# Redesigning a nanobody against a bacterial anti-sigma factor antagonist

The starting design is a nanobody that rests its three binding loops (CDRs) and part of its framework on a mostly helical face of a bacterial anti-sigma factor antagonist. All structures and binding effects described here are computed, not measured.

Target: MEINITQKDNLQIATIKGDIDSSVASEVTETIVPLVTENAKIILDMTEVEYMSSAGLRILLSTHRQATAKEAKLILVGLSEDIKDTMSVTGFLDFFTVSDSIDDAKKQLEG

Starting nanobody: EVQLVESGGGLVQAGGSLRLSCVASGIDMDDDLMAWYRQPPGNERDWVATILGEEPKYADSVKGRFTVSRDNAKNTLYLQMNSLEPEDTATYYCWDLDLWIWGQGTLVTVSS

The predicted pose of the binder on its target:
Amino acid sequence: MEINITQKDNLQIATIKGDIDSSVASEVTETIVPLVTENAKIILDMTEVEYMSSAGLRILLSTHRQATAKEAKLILVGLSEDIKDTMSVTGFLDFFTVSDSIDDAKKQLEG
Amino acid sequence: EVQLVESGGGLVQAGGSLRLSCVASGIDMDDDLMAWYRQPPGNERDWVATILGEEPKYADSVKGRFTVSRDNAKNTLYLQMNSLEPEDTATYYCWDLDLWIWGQGTLVTVSS
């Protein structure tokens, strides 16, 4: 599992590659949480994430809560159909703003 | 062997309450995403409630009436069902995301 951060102006893009499970939960949290600053604009690019466990979902929910508290915006990009279906049938998908591509997510963030 | 076993179902009159339990064996449920589903007679399985860590989520049809909770020391997931209606009649199943397993179900019948 790898995470790369690209920052341009007030937009931060975290690109995650590989599975998100309990074995990497601390690394993901320690990398993503600092991105959540006041009025931040954050894209989590999950296009290359094939599997996400309960630990991964907890990280996303925690990040969403922190973003809400700081009036930051968080968009999930590139969720696989399996991950999206899992989030939908468990009722968690509506917590998040999702997009099919980084370009679409940028438009949502800029208005 | 890893198993989920539901219990607590039964016959209850409309307006009544029941508490369902789902006991996990062979594994600790810890912070797993767990959910309750129900299958009304002759219908498909419908989502009822989910818990992730301590965060619950509910279907609109049960909000305010049902409460999902978990006791990790007892390795048990609960569904407290209040103000039951005949439409709540179903077999209730618990489910664990990380294990991708279902229980055998417990029947709830709500009479008018």

Numbering runs sequentially along each chain, not by an antibody scheme. The binder's Leu33, Trp47, Thr50 and Trp95 surround target Thr90, while its Leu33 and Asp98 hydrogen-bond to target Ser54. Binder Glu55 and Lys57 form salt bridges with target Arg65 and Asp94, respectively. Each round alters the baseline, the best design so far.

## Round 1: D31E

What does lengthening an acidic CDR1 side chain with D31E do?

Predicted binding is about the same, so the baseline stays. Asp31 already lies against target Arg58. Glutamate adds a salt bridge, which brings no clear benefit.

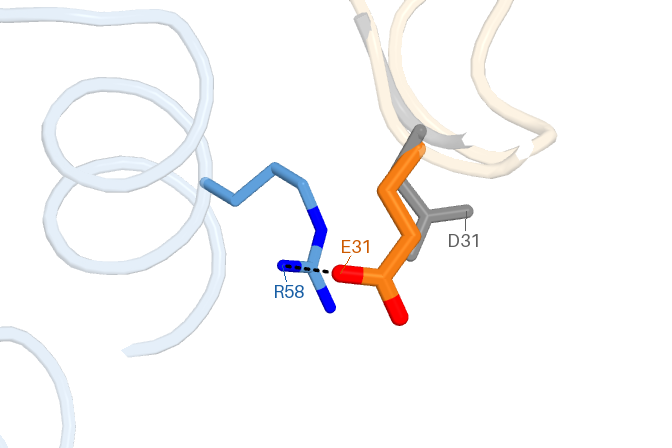
D31E beside target Arg58, with the old side chain gray, the new one orange and the target blue. Here and below, any dashes link polar atoms that lie close in one sampled model; only those that persist from model to model count as bonds in the text.

## Round 2: D31W

How does D31W fare at the same spot?

It is predicted to bind far worse. No reliable pose emerges, so its contacts are unknown, but tryptophan may be too bulky beside target Arg58.

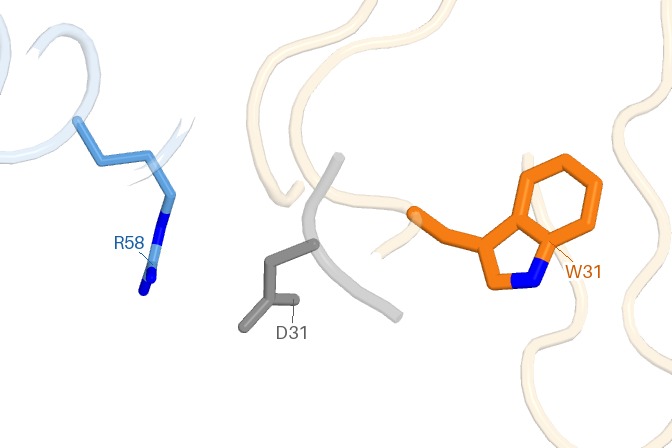
D31W overlaid on the baseline pose, near target Arg58.

## Round 3: D98I

What happens with D98I in CDR3?

The variant is predicted to bind worse and cannot be placed confidently. Asp98 hydrogen-bonds to both the backbone and side chain of target Ser54. Isoleucine's side chain can do neither, which probably explains the loss.

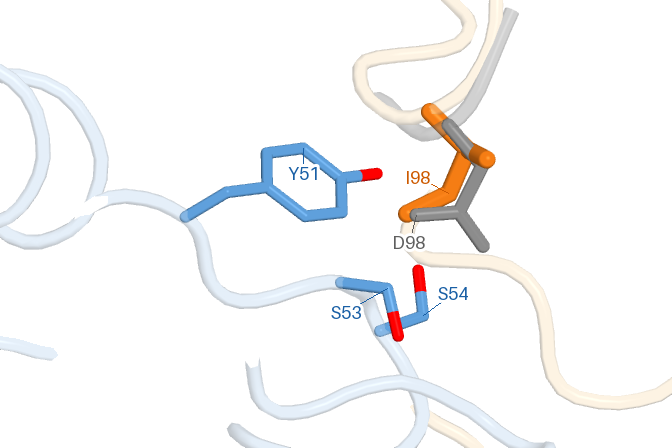
D98I overlaid on the baseline pose, with target Tyr51, Ser53 and Ser54.

## Round 4: D31E, L33N and L52I

What if D31E and L33N in CDR1 join L52I in CDR2?

The combination is predicted to bind worse, with an uncertain pose. In the baseline, both leucines touch target Phe92, and Leu52 also meets target Ser54, Leu57 and Arg58. Polar asparagine or differently branched isoleucine could disturb this packing, though neither is tested alone.

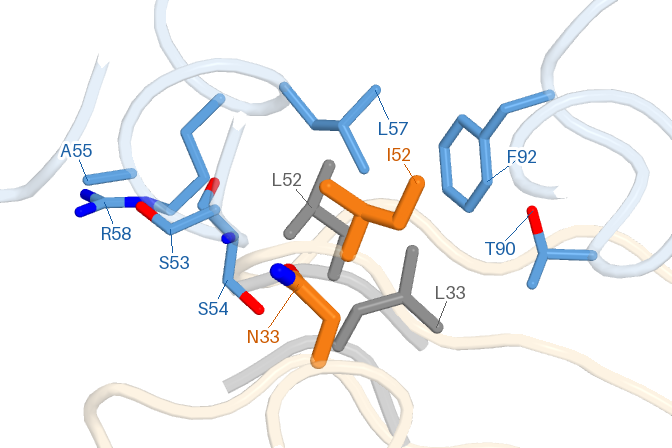
L52I and L33N overlaid on the baseline pose, with target residues including Ser54, Leu57, Arg58 and Phe92.

## Round 5: L97S

How does L97S in CDR3 turn out?

With serine, the nanobody is predicted to bind worse. Leu97 rests against target Thr86, and a small polar residue probably leaves that space unfilled, although the new pose is unreliable.

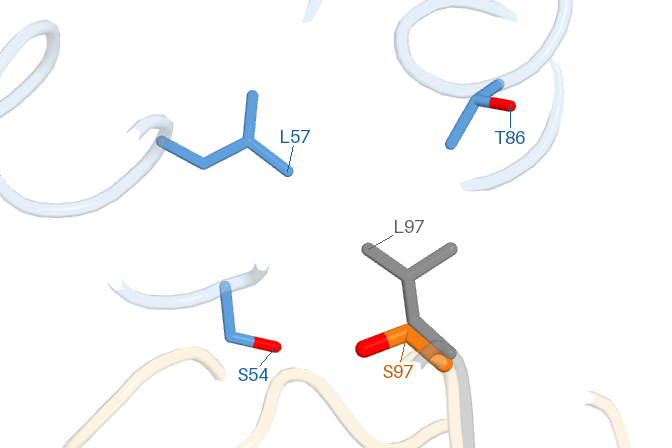
L97S overlaid on the baseline pose, with target Ser54, Leu57 and Thr86.

## Round 6: D31R

What does reversing a CDR1 charge with D31R do?

This design is predicted to bind worse. Arginine keeps aspartate's contact with target Arg58 and adds a backbone hydrogen bond, but repulsion between the neighboring positive charges likely outweighs it.

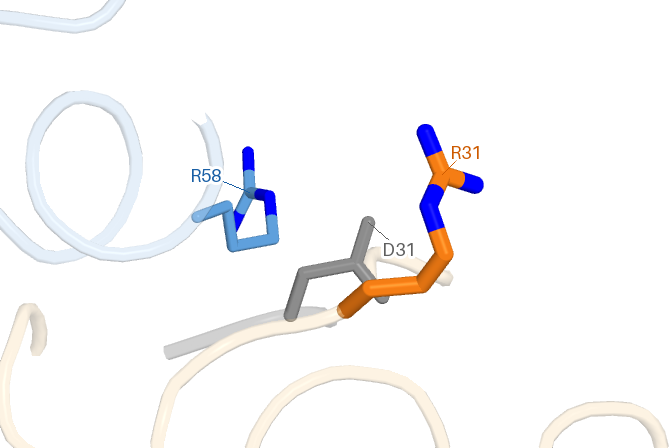
D31R beside target Arg58.

## Round 7: L33T, L97I and D98R

How do L33T in CDR1 and L97I and D98R in CDR3 fare together?

The result is predicted to bind far worse and has no dependable pose. The original residues touch target Ser54, Thr86, Thr90 and Phe92. Losing Asp98's hydrogen bonds may contribute, as round 3 suggests, but the effects cannot be separated.

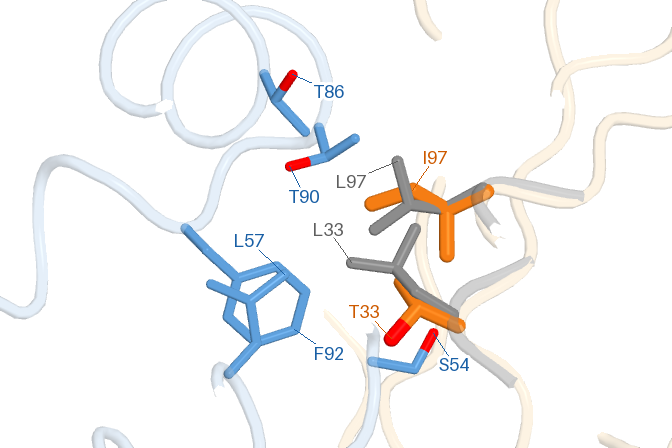
L97I and L33T overlaid on the baseline pose, with target Ser54, Leu57, Thr86, Thr90 and Phe92.

## Round 8: D32E, T50W and L97V

What comes of D32E, T50W and L97V, one change in each loop?

The variant is predicted to bind far worse, and its placement is uncertain. In the baseline, Asp32 only grazes target Ser54, Leu97 meets target Thr86, and Thr50 hydrogen-bonds to the backbone of target Thr90. Crowding by tryptophan at that bond is one possible cause.

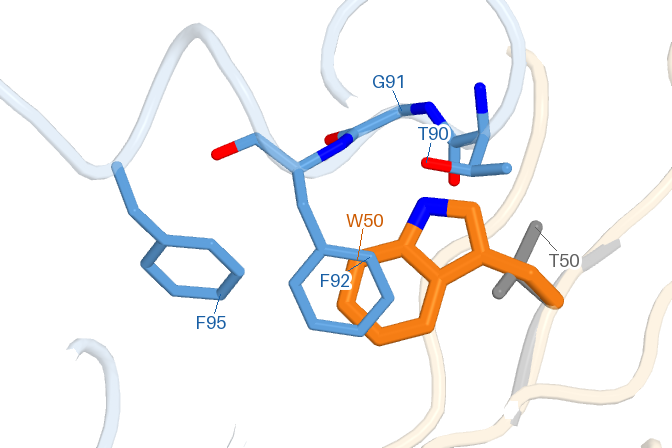
T50W overlaid on the baseline pose, with target Thr90, Gly91, Phe92 and Phe95.

## Round 9: K57Q

What does removing a CDR2 charge with K57Q do?

The design is predicted to bind better and becomes the baseline. Glutamine gives up lysine's salt bridge to target Asp94 and its contact with Gly91, but stays against target Phe92 and Phe95. A neutral side chain may suit this aromatic patch, though the contacts alone do not explain the gain.

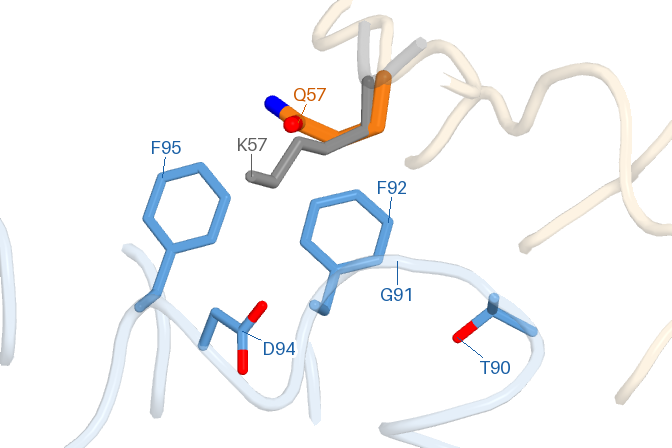
K57Q with target Thr90, Gly91, Phe92, Asp94 and Phe95.

## Round 10: L97Y

How does the aromatic change L97Y fare in CDR3?

It is predicted to bind better and is kept. Tyrosine retains leucine's contact with target Thr86, reaches target Ser53 and Leu57, and hydrogen-bonds to the backbone of target Met52. A large ring with a polar tip seems to fill space that serine cannot.

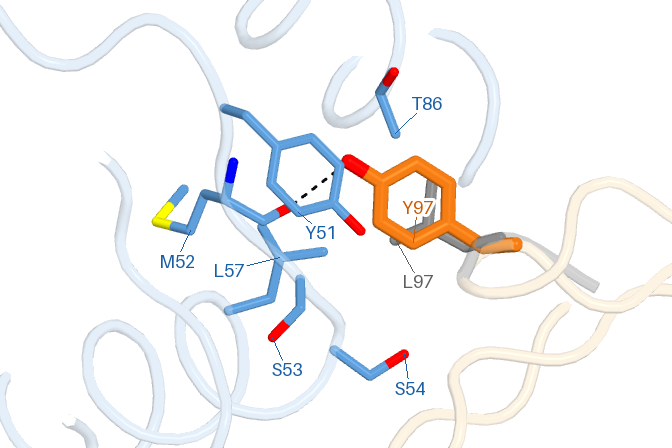
L97Y with target residues including Met52, Ser53, Leu57 and Thr86.

## Round 11: L99H

What about L99H, further along CDR3?

With histidine, the nanobody is predicted to bind better, so the change joins the baseline. Neither residue touches the target consistently, leaving the gain unexplained.

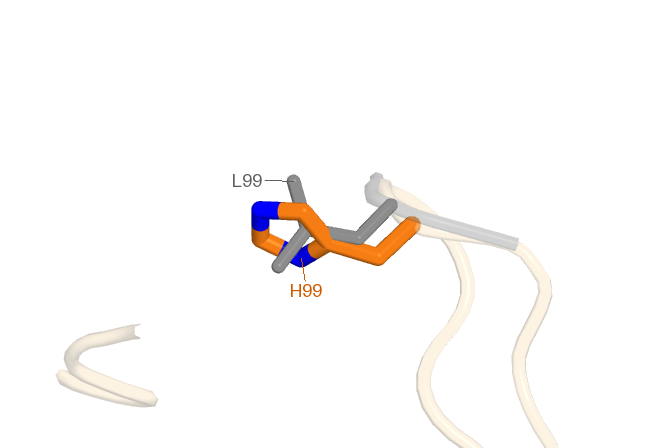
L99H, with no target residue close enough to draw.

## Round 12: E55Q

What happens when E55Q neutralizes a CDR2 acid?

Predicted binding hardly moves, and Glu55 stays. Glutamine trades the salt bridge with target Arg65 for a hydrogen bond, keeps touching target Leu61 and Phe92, and adds Phe95. The charge here appears dispensable.

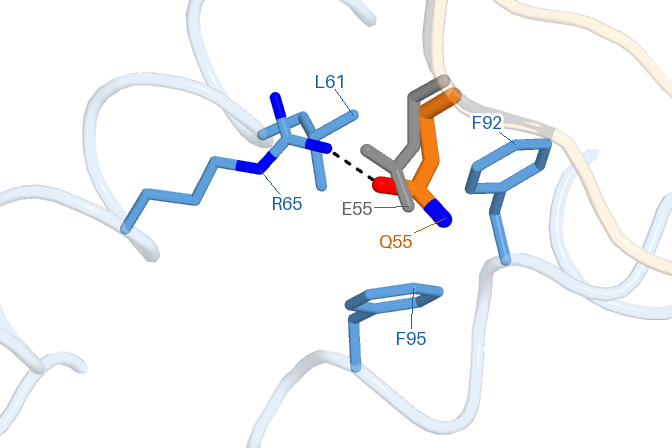
E55Q with target Leu61, Arg65, Phe92 and Phe95.

## Round 13: T50M

How does T50M in CDR2 turn out?

This variant is predicted to bind far worse. Methionine still touches target Thr90 and Phe92 but lacks threonine's hydrogen bond to the Thr90 backbone. Despite new contacts elsewhere, binder Leu33 parts from Thr90, and binder Glu55 and Gln57 from Phe92. The longer side chain may push its neighbors off the target.

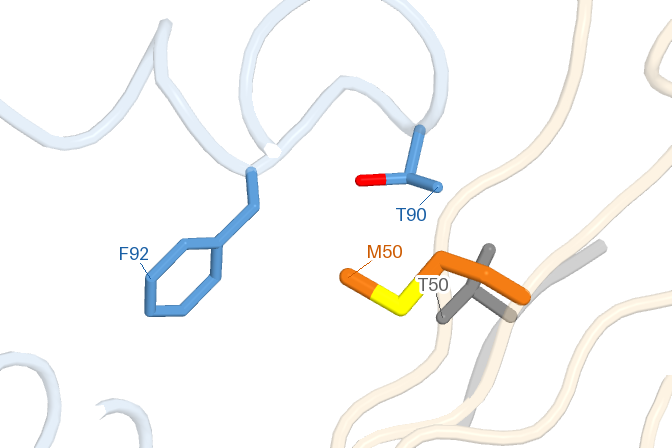
T50M with target Thr90 and Phe92.

## Round 14: L33I

What does swapping isomers with L33I do in CDR1?

The design is predicted to bind far worse, without a trustworthy pose. Leu33 touches target Thr90 and makes a backbone hydrogen bond with target Ser54. Isoleucine branches nearer the backbone and may upset both.

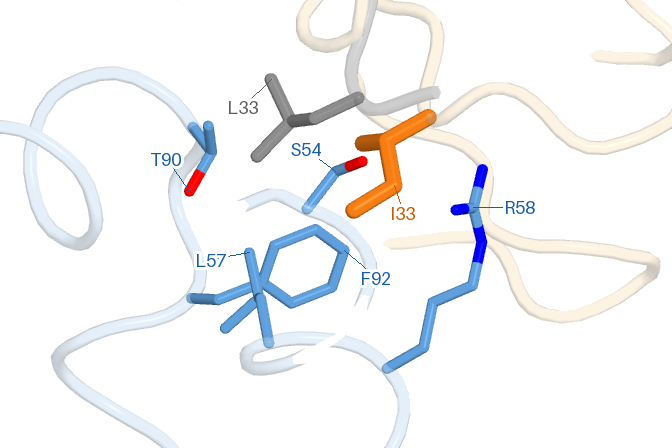
L33I with target Ser54, Leu57, Arg58, Thr90 and Phe92.

## Round 15: L52W, E55I and Y97L

What if L52W and E55I in CDR2 accompany Y97L in CDR3?

This combination is predicted to bind far worse, and its contacts are uncertain. It undoes round 10, removes the acid paired with target Arg65, and adds bulk where Leu52 meets target Leu57 and Phe92. Any of these could contribute.

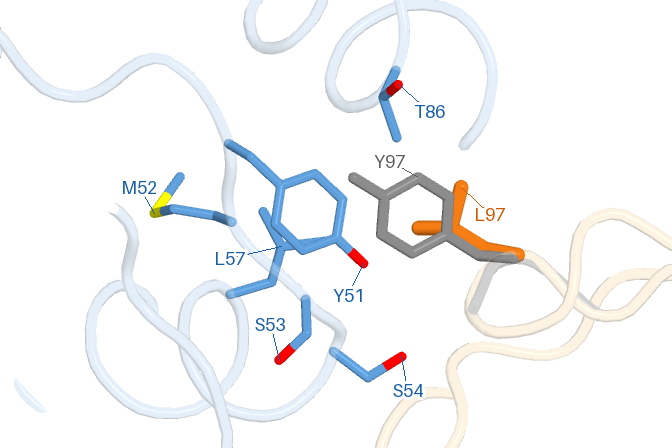
Y97L overlaid on the baseline pose, with target residues including Met52, Ser53, Leu57 and Thr86.

## Round 16: D32N, T50S and G53E

How does D32N in CDR1 fare with T50S and G53E in CDR2?

The design is predicted to bind better, and all three changes are kept. Asp32 and Gly53 scarcely reach the target, whereas Asn32 rests on target Ser54 and hydrogen-bonds to Arg58, and Glu53 touches target Arg58 and forms a salt bridge with Arg65. Ser50 loses contact with target Phe92 but preserves the bond to the Thr90 backbone. Engaging the arginines plausibly helps, though no single change can take the credit.

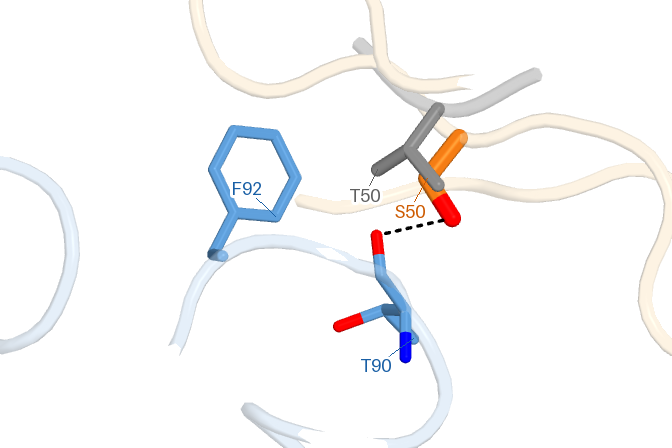
T50S with target Thr90 and Phe92.

## The final design: D32N, T50S, G53E, K57Q, L97Y and L99H

The round 16 design is the best overall. It is predicted to bind far better than the start, with a confidently modelled interface.

Final nanobody: EVQLVESGGGLVQAGGSLRLSCVASGIDMDDNLMAWYRQPPGNERDWVASILEEEPQYADSVKGRFTVSRDNAKNTLYLQMNSLEPEDTATYYCWDYDHWIWGQGTLVTVSS

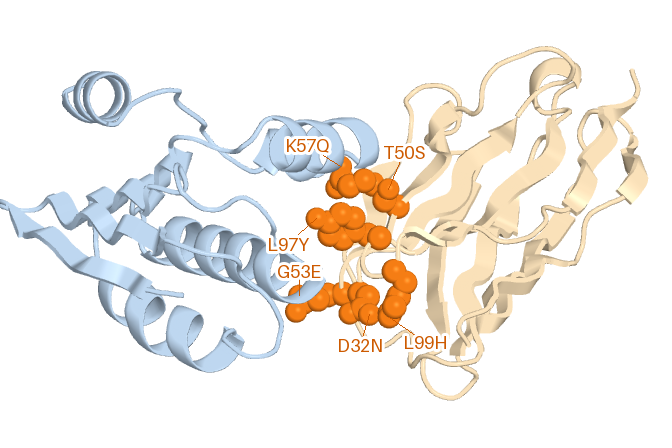
The final complex, with the target pale blue, the binder pale orange and the changed side chains as orange spheres.

## What does this target want from a binder?

The predictions favor a close fit around target Thr90 and Phe92, with leucines at binder positions 33 and 52 and a small hydroxyl side chain at 50 bonding to the target backbone. Binder Tyr37, Trp47 and Trp95 line this patch too, but their importance is untested. Around target Met52 to Ser54, the favored binder residues are Asp98 for its hydrogen bonds and Tyr97 for its reach.

Near target Arg58 and Arg65, the predictions favor acids or amides: an acid at binder position 31, either kind at 55, and Asn32 and Glu53, which are tested only together with Ser50. Binder Gln57 and His99 are also favored, for less clear reasons.

They disfavor bulk at binder positions 31 and 50, positive charge at 31, a small residue at 97, and replacing Leu33 or Asp98. Salt bridges alone are a poor guide, since gaining one can leave predicted binding unchanged and losing one can accompany an improvement.